User: A tryptophan sits on a helix in the site this antibody Fv faces on ClpS, the ATP-dependent Clp protease adaptor protein from Bacteroidota. Numbering runs sequentially along each chain.

The target: MAFEYQTDTKTLVLEELTSLKSIVLYNDDVNTFDWVIESLMQVCGHTAEQAEQCAWITHLKGKCEVKNGTYEELEPMCTELLNRGLSAEIH

The starting design: VH: EVQLVQSGAEVKKPGESLKISCKGSGYTFTRYSIGWVRQMPGKGLEWMGYIYPRSSVTRYSEKFKVQVTISADKSISTAYLQWSSLKASDTAMYYCARGGGGDGYPMSMAVWGQGTLVTVSS VL: DIVMTQTPLSLSVTPGQPASISCRSSQSLVFLEDFNLLHWYLQKPGQSPQLLIYEVSNRFSGVPDRFSGSGSGTDFTLKISRVEAEDVGVYYCMQLLQIPYTFGQGTKVEIK

This is the structural model for those sequences.
Amino acid sequence: MAFEYQTDTKTLVLEELTSLKSIVLYNDDVNTFDWVIESLMQVCGHTAEQAEQCAWITHLKGKCEVKNGTYEELEPMCTELLNRGLSAEIH
Amino acid sequence: EVQLVQSGAEVKKPGESLKISCKGSGYTFTRYSIGWVRQMPGKGLEWMGYIYPRSSVTRYSEKFKVQVTISADKSISTAYLQWSSLKASDTAMYYCARGGGGDGYPMSMAVWGQGTLVTVSS
Amino acid sequence: DIVMTQTPLSLSVTPGQPASISCRSSQSLVFLEDFNLLHWYLQKPGQSPQLLIYEVSNRFSGVPDRFSGSGSGTDFTLKISRVEAEDVGVYYCMQLLQIPYTFGQGTKVEIK
């Protein structure tokens, strides 16, 4: 019990570094449906079908999870979505 | 004023190529998709496909995928519908329409061009 | 492909009287349990089509309130409470659930 919590500490750090987050896109009254689709394709690497589906969900349900990944993977994508005027957060 | 202005009527023979145009004005062209709709003489409307001008990503009705090419030149705010070899059965009115609607409504075709009549006869 | 069937194909209406157009899809148009991806268009004589109703029941900007849409699943209806001369043309329903997006055959509305 008293020997070597180094493995436990390393495991907790790995879980934090590898924990999955998601980008959530929120509906707004400013951006067009097609601009959302174009942005998801270019920023998040969606196919047209994926982007169209996410845009419909965002429009109808008010929000959609558009990408999963680690914080490091998602942060530049979320920043670019915000720079395009979209309402996005990492959860 | 948001407008889509299409190229003029065409009279062609079978086997000839054709490229018709749809020029958007009064809005940011790259923020809206452009769709194409066919109307054969005396018939209803048929969705052919659309393009996202910024990425050039296209989606087609399978019926038309082999028969036409949809493209855009975003530097001049223009979308195109193109045939490499026309058939008499291509005789129709062709409309372009802007997707995404001016009010932000999804996949609405709220702004339409005036139509381009294509006549293909031997 | 989803087939859209309109009835009637032609309708002759006395001015001021109501009109009703049915649109039936070959499969359910429901998306995310509660939404139905269906629009209505009007093509007036010699004109390009124009959007009337989006998502079953929402009037597009500038569309008079005598137009209303309803329905769900496979059965949809467009109603004109009092037909006016400017309402003459061909009415189309259109589904947007899956590519290819498809129109009904059209319903021609005339004044008698």
């Amino acid at each position: 019990m008293a020997f070597e919590y180094q493995t436990d500490t390393k495991t907790l750090v790995l879980e934090e570094l590898t924990s999955l987050k998601s980008i959530v896109l929120y509906n707004d009254d400013v951006n067009t449906f097609d601009w959302v689709i174009e942005s998801l394709m270019q920023v998040c690497g969606h196919t047209a079908e994926q982007a169209e589906q996410c845009a419909w969900i965002t429009h109808l349900k008010g929000k959609c999870e558009v990408k999963n990944g680690t914080y490091e993977e998602l942060e530049p994508m979320c920043t670019e979505l915000l720079n395009r005027g979209l309402s996005a957060e990492i959860h | 004023e948001v407008q889509l202005v299409q190229s003029g009527a065409e009279v062609k023979k079978p086997g000839e190529s054709l490229k018709i145009s749809c020029k958007g004005s009064g809005y940011t062209f790259t923020r809206y998709s452009i769709g194409w709709v066919r109307q054969m003489p005396g018939k209803g409307l048929e969705w052919m496909g659309y393009i996202y001008p910024r990425s050039s990503v296209t989606r087609y009705s399978e019926k038309f995928k082999v028969q036409v090419t949809i493209s855009a030149d975003k530097s001049i705010s223009t979308a195109y519908l193109q045939w490499s070899s026309l058939k008499a059965s291509d005789t129709a009115m062709y409309y372009c329409a802007r997707g995404g609607g001016g009010d932000g409504y999804p996949m609405s075709m709220a702004v339409w061009g005036q139509g381009t009549l294509v006549t293909v006869s031997s | 492909d989803i087939v859209m069937t309109q009835t009637p194909l032609s309708l002759s209406v006395t001015p001021g009287q109501p009109a009703s157009i049915s649109c039936r899809s070959s499969q359910s148009l429901v998306f995310l349990e509660d939404f139905n991806l269906l629009h209505w268009y009007l093509q007036k004589p010699g004109q390009s089509p124009q959007l009337l109703i989006y998502e079953v029941s929402n009037r597009f900007s500038g569309v008079p309130d005598r137009f209303s849409g309803s329905g769900s699943g496979t059965d949809f209806t467009l109603k004109i409470s009092r037909v006016e001369a400017e309402d003459v043309g061909v009415y189309y329903c259109m589904q947007l659930l899956q590519i290819p997006y498809t129109f009904g055959q059209g319903t021609k509305v005339e004044i008698k």

How should I read the results for its variants?

Advisor: Every structure and binding outcome here is computed, not measured. Each variant is built on the working design, the best so far, and compared with it.

User: I need a binder at least as good as the start. Does light-chain L32W clear that bar?

Advisor: No, it is predicted to fall far short. Leu32, in CDR-L1, rests against the target's Ile57 and Lys61. With tryptophan there is no reliable placement of the antibody, so the new contacts are unknown. The double ring may be too large for a spot that fits leucine.

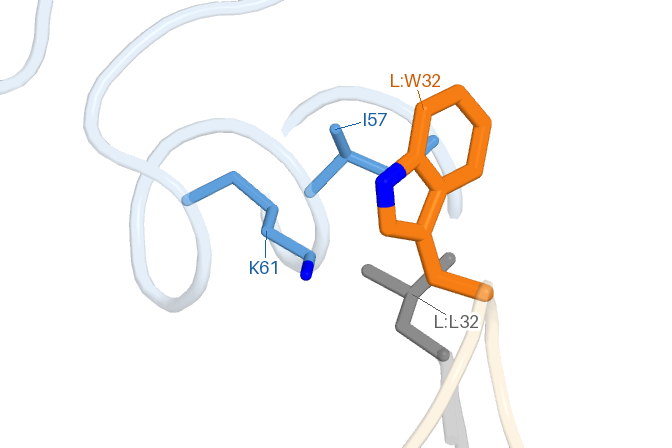
Light-chain L32W beside target Ile57 and Lys61, with the old side chain gray, the new one orange and target residues blue. Only one of the repeated predictions is pictured each time, with dashes for its possible hydrogen bonds; the discussion ignores those that don't recur across predictions.

User: Give a verdict on heavy-chain R54Y: tighter, looser, or the same?

Advisor: Much tighter, as modelled. Arg54, in CDR-H2, lies against target Trp35 and Glu38 and hydrogen-bonds to Gln42, but sits near the target's positively charged Arg84. Tyrosine contacts the first three, and its backbone hydrogen-bonds to Glu38. Removing charge repulsion while laying a ring against the helix probably explains the gain. R54Y joins the working design.

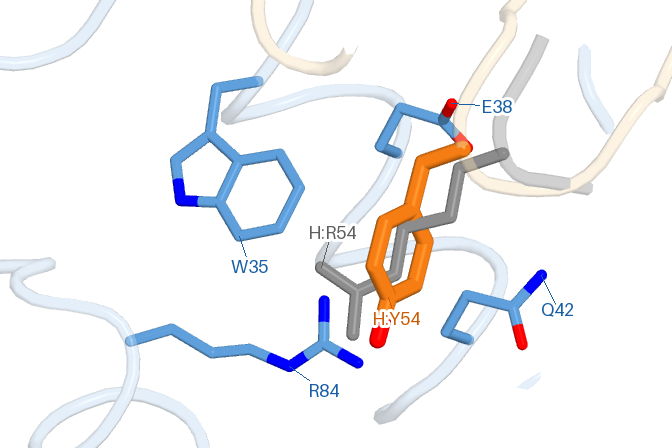
Heavy-chain R54Y with target Trp35, Glu38, Gln42 and Arg84.

User: Any binding benefit from heavy-chain S33Y with G101L?

Advisor: None. The pair is a large predicted liability. Ser33, in CDR-H1, hydrogen-bonds to target Asp34 through both backbone and side chain, while Gly101, in CDR-H3, bonds backbone to backbone with target Phe33. The variant yields no trustworthy complex. Such close approaches likely need small residues, though neither mutation can be blamed alone.

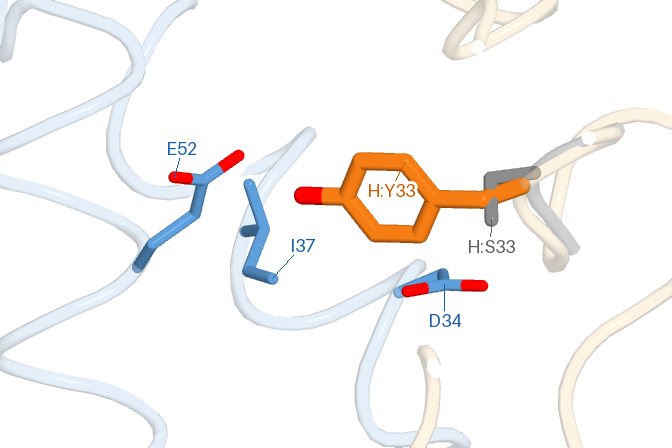
Heavy-chain S33Y, laid onto the earlier design's pose, with target Asp34, Ile37 and Glu52.

User: Tell me whether heavy-chain S55T leaves binding better or worse.

Advisor: Far worse, by prediction. Ser55, in CDR-H2, holds target Glu38 with backbone and side-chain hydrogen bonds. Threonine keeps a hydroxyl, yet the binding arrangement becomes uncertain. Its extra methyl group may crowd the loop or turn that hydroxyl away.

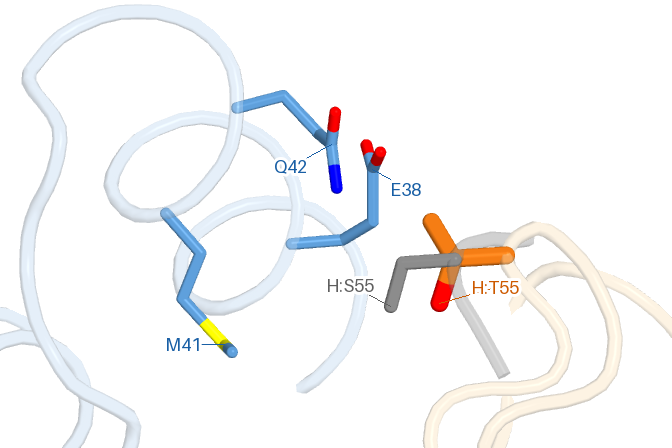
Heavy-chain S55T near target Glu38, Met41 and Gln42.

User: Real talk, is heavy-chain P53T with Y105A bad news?

Advisor: No, good news: predicted binding rises. Pro53, in CDR-H2, only grazes target Glu38, whereas threonine, which has the backbone NH that proline lacks, hydrogen-bonds to it. In CDR-H3, Tyr105 has no lasting target contact, and alanine just brushes target His59. Either mutation could be responsible, and both are carried forward.

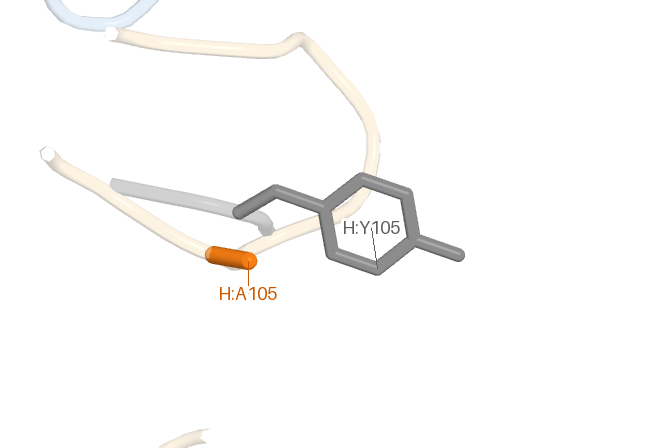
Heavy-chain Y105A, with no target residue close enough to draw.

User: Does light-chain F35H at least equal the working design?

Advisor: Yes, it is predicted to match it. Phe35, in CDR-L1, leans on target Leu60 and Lys61, and histidine keeps only Leu60. Meanwhile light-chain Leu32 reaches Leu60 and light-chain Asp34 forms a salt bridge with Lys61, which may compensate. Without a gain, Phe35 stays.

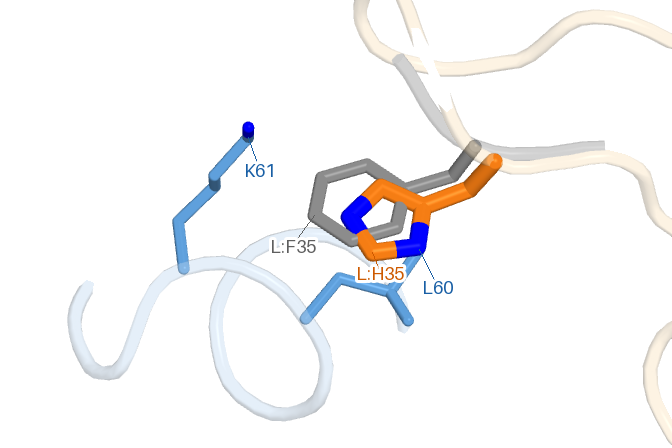
Light-chain F35H with target Leu60 and Lys61.

User: Your verdict on heavy-chain T53M: tighter, looser, or the same?

Advisor: About the same in the prediction. Methionine loses threonine's backbone hydrogen bond to target Glu38 and hardly touches that residue. The bond therefore seems dispensable, a reason not to credit it for the earlier gain. Thr53 stays.

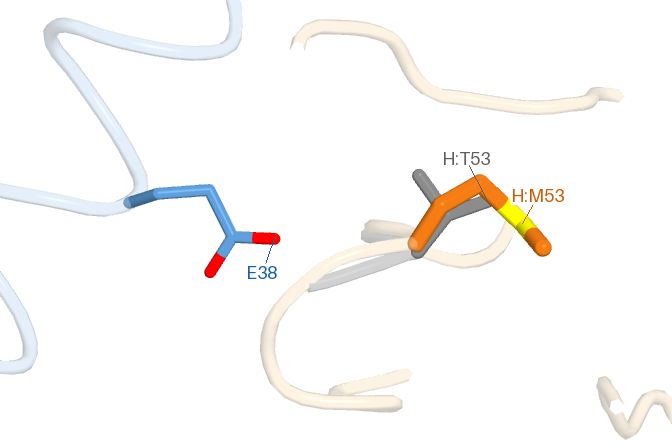
Heavy-chain T53M beside target Glu38.

User: Any benefit from heavy-chain Y52N with T53P?

Advisor: None, and the computed loss is large. Tyr52, in CDR-H2, spans target Asp34, Ile37, Glu38, Met41 and Glu52, hydrogen-bonding to the last. Asparagine reaches only Glu38, and the backbone bonds from heavy-chain positions 53, 54 and 55 to that glutamate all vanish. Earlier working designs tolerate Pro53, so the missing ring is the likelier main cause, though it is not tested alone.

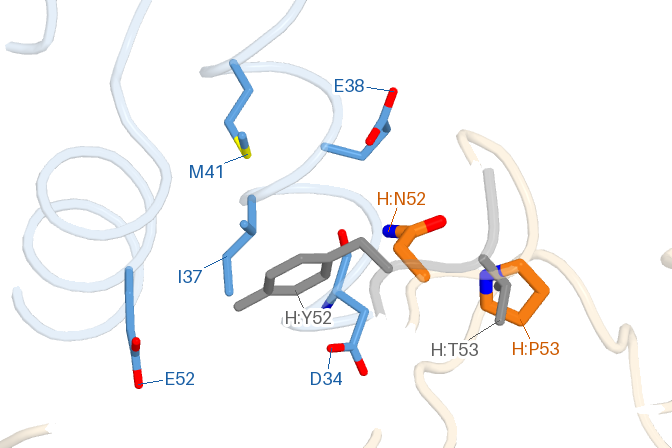
Heavy-chain Y52N and T53P with target Asp34, Ile37, Glu38, Met41 and Glu52.

User: Does heavy-chain G104D with light-chain Y101G leave binding better or worse?

Advisor: Neither; modelled binding looks about equal. Gly104, in CDR-H3, makes a backbone hydrogen bond to target His59 that aspartate loses. Bonds from light-chain Glu55 to His59 and from heavy-chain Gly100 to target Asp34 also go. Heavy-chain Asp103 picks up His59, perhaps compensating, although it nears the like charge of target Asp29. Tyr101, in CDR-L3, only skims target Glu52, so glycine gives up little contact. Neither mutation is kept.

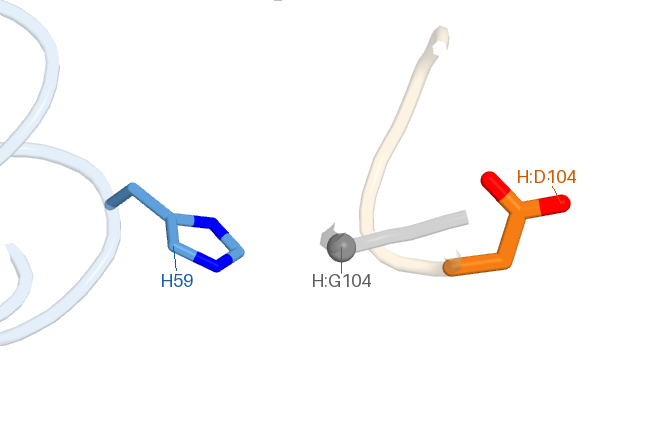
Heavy-chain G104D beside target His59.

User: Is light-chain D34E bad news for binding?

Advisor: No, the prediction is neutral. This CDR-L1 aspartate scarcely reaches target Lys61, while the longer glutamate forms a salt bridge with it. Water competes for charged groups, which may be why the bridge adds nothing evident. The aspartate stays.

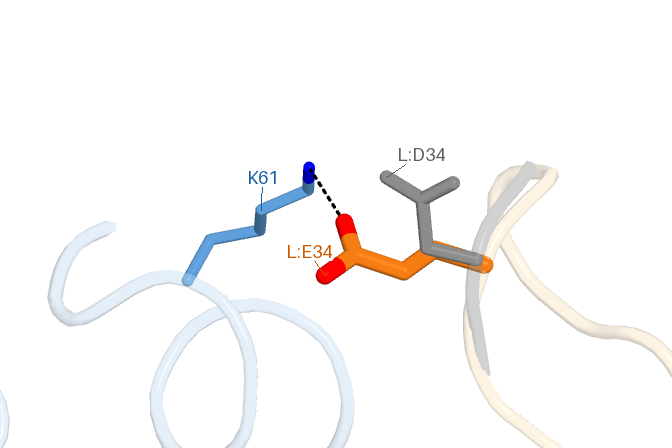
Light-chain D34E beside target Lys61.

User: Does heavy-chain P106V clear the bar set by the working design?

Advisor: Yes, it is expected to bind about equally. Pro106, in CDR-H3, nestles against target Phe33, Trp56 and His59. Valine keeps Phe33 and His59, while heavy-chain Met107 takes up Trp56. Another compact nonpolar residue apparently serves, but Pro106 remains.

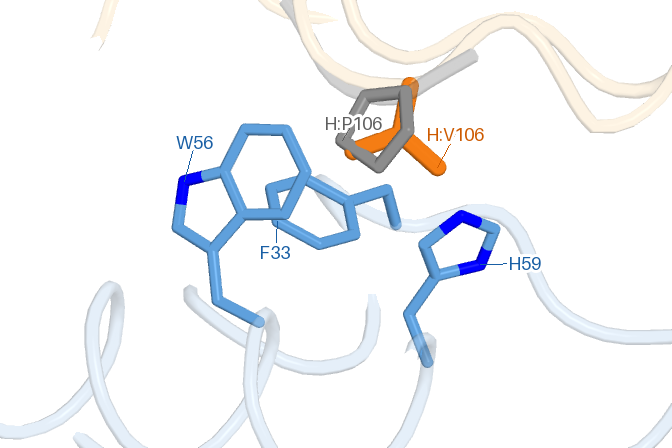
Heavy-chain P106V with target Phe33, Trp56 and His59.

User: Light-chain L37F with Y101F: tighter, looser, or the same?

Advisor: Much the same, as computed. Leucine and phenylalanine at CDR-L1 position 37 both meet target Trp56, while Phe101 loses tyrosine's faint touch on target Glu52. Elsewhere, contacts are gained at target Glu52 and Leu60 and lost at His59 and Lys61, plausibly an even trade. Neither mutation is kept.

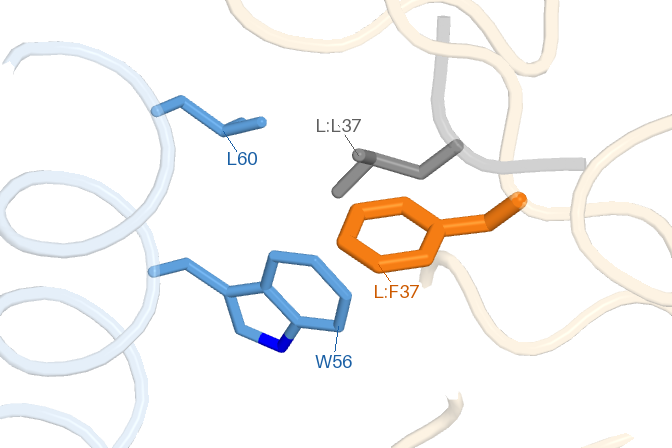
Light-chain L37F with target Trp56 and Leu60.

User: Any binding benefit from heavy-chain R59Y?

Advisor: None. It is a predicted liability. Arg59, in CDR-H2, touches target Ala48 and forms a salt bridge with target Glu52. Tyrosine keeps only Ala48. Heavy-chain Tyr52, Thr53 and Val57 each lose a contact too, and new ones, including a hydrogen bond from light-chain Tyr101 to Glu52, do not seem to make up the difference. This acidic patch probably prefers a positive partner.

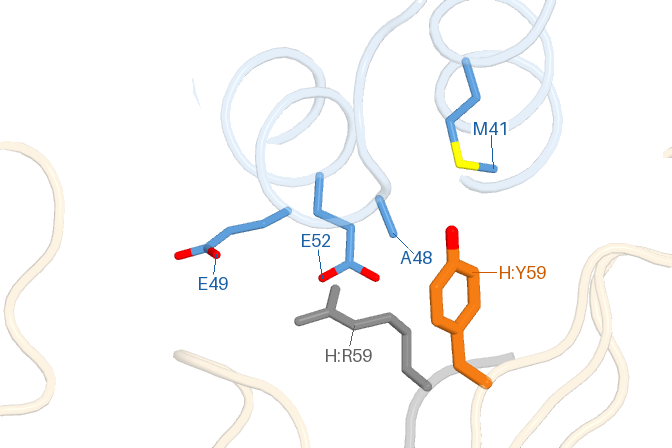
Heavy-chain R59Y with target Met41, Ala48, Glu49 and Glu52.

User: Tell me whether light-chain E55N makes binding better or worse.

Advisor: Neither, according to the prediction. Glu55, in CDR-L2, lies against target Trp56 and hydrogen-bonds to His59, whereas the shorter asparagine merely brushes target Trp56 and Leu60. Heavy-chain Met107 meets Trp56 and light-chain Asp34 pairs with target Lys61, possibly offsetting the loss. Glu55 stays.

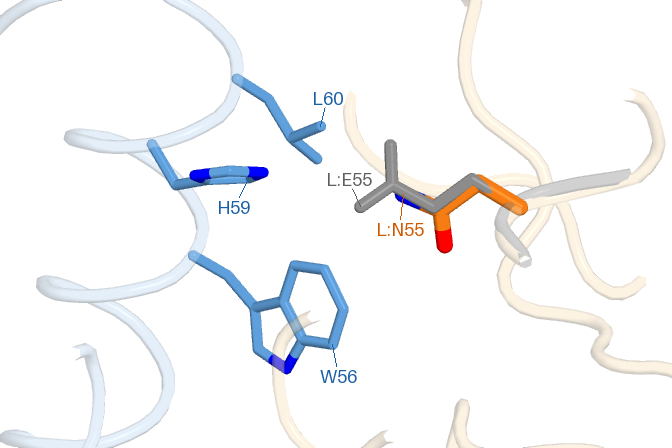
Light-chain E55N with target Trp56, His59 and Leu60.

User: Frankly, is light-chain L96V bad news?

Advisor: No, modelled binding improves. Leu96, in CDR-L3, makes only glancing contact with target Trp56, but valine settles against the ring, and heavy-chain Met107 gains contact with target Glu52. The shorter side chain, branched nearer the backbone, may let the surfaces fit more closely. L96V enters the working design.

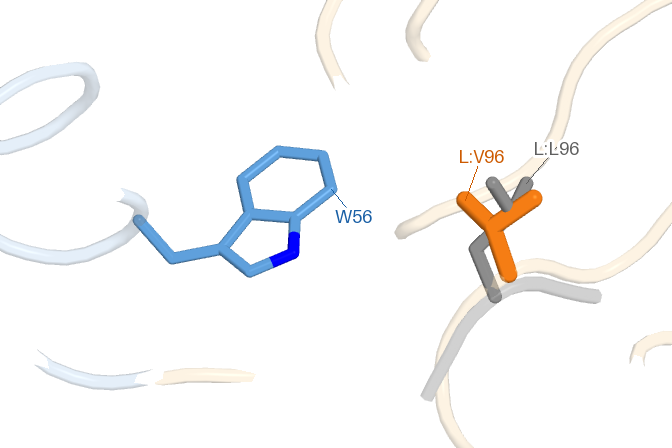
Light-chain L96V beside target Trp56.

User: I need binding at least that good. Does heavy-chain R31M with P106Y deliver?

Advisor: No, it is predicted to fall short. In CDR-H1, methionine keeps Arg31's backbone bond to target Thr32 and its contact with Trp35, and adds packing against Thr32. Tyr106 keeps target Phe33 and Trp56 but loses His59, and light-chain Val96 comes off Trp56. The bulky ring may disturb a space that suits proline or valine, but the two mutations are not separated. Neither is kept.

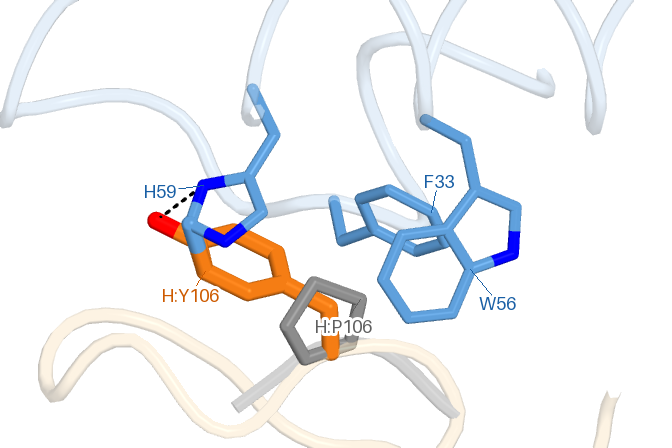
Heavy-chain P106Y with target Phe33, Trp56 and His59.

User: Which design ranks best overall?

Advisor: The one with heavy-chain P53T, R54Y and Y105A and light-chain L96V. It is predicted to bind far better than the start, with a confidently modelled interface.

Its sequence: VH: EVQLVQSGAEVKKPGESLKISCKGSGYTFTRYSIGWVRQMPGKGLEWMGYIYTYSSVTRYSEKFKVQVTISADKSISTAYLQWSSLKASDTAMYYCARGGGGDGAPMSMAVWGQGTLVTVSS VL: DIVMTQTPLSLSVTPGQPASISCRSSQSLVFLEDFNLLHWYLQKPGQSPQLLIYEVSNRFSGVPDRFSGSGSGTDFTLKISRVEAEDVGVYYCMQVLQIPYTFGQGTKVEIK

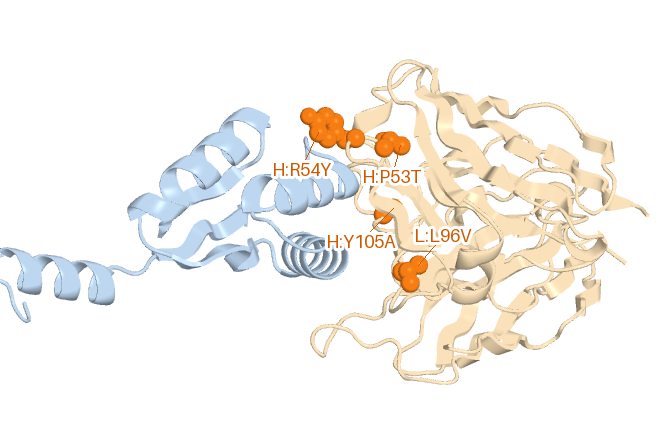
The final complex, target pale blue and binder pale orange, with side chains that differ from the start as orange spheres.

User: What does this target want from a binder?

Advisor: Along the target helix bearing Asp34, Trp35 and Glu38, the predictions favor tyrosines at heavy-chain 52 and 54 and small, hydrogen-bonding serines at heavy-chain 33 and 55. They also favor heavy-chain Arg59 opposite target Glu52. Around target Trp56, they prefer compact nonpolar residues: valine at light-chain 96, and proline or valine at heavy-chain 106. Light-chain Phe31 and Leu32 cover target Ile57, while light-chain 34, 35, 37, 55 and 101 tolerate the mutations tried.

The predictions argue against positive charge near target Arg84, tryptophan at light-chain 32, and even one extra methyl at heavy-chain 55. Less certainly, since the evidence comes from paired mutations, they disfavor losing the ring at heavy-chain 52 or adding bulk at heavy-chain 33, 101 and 106.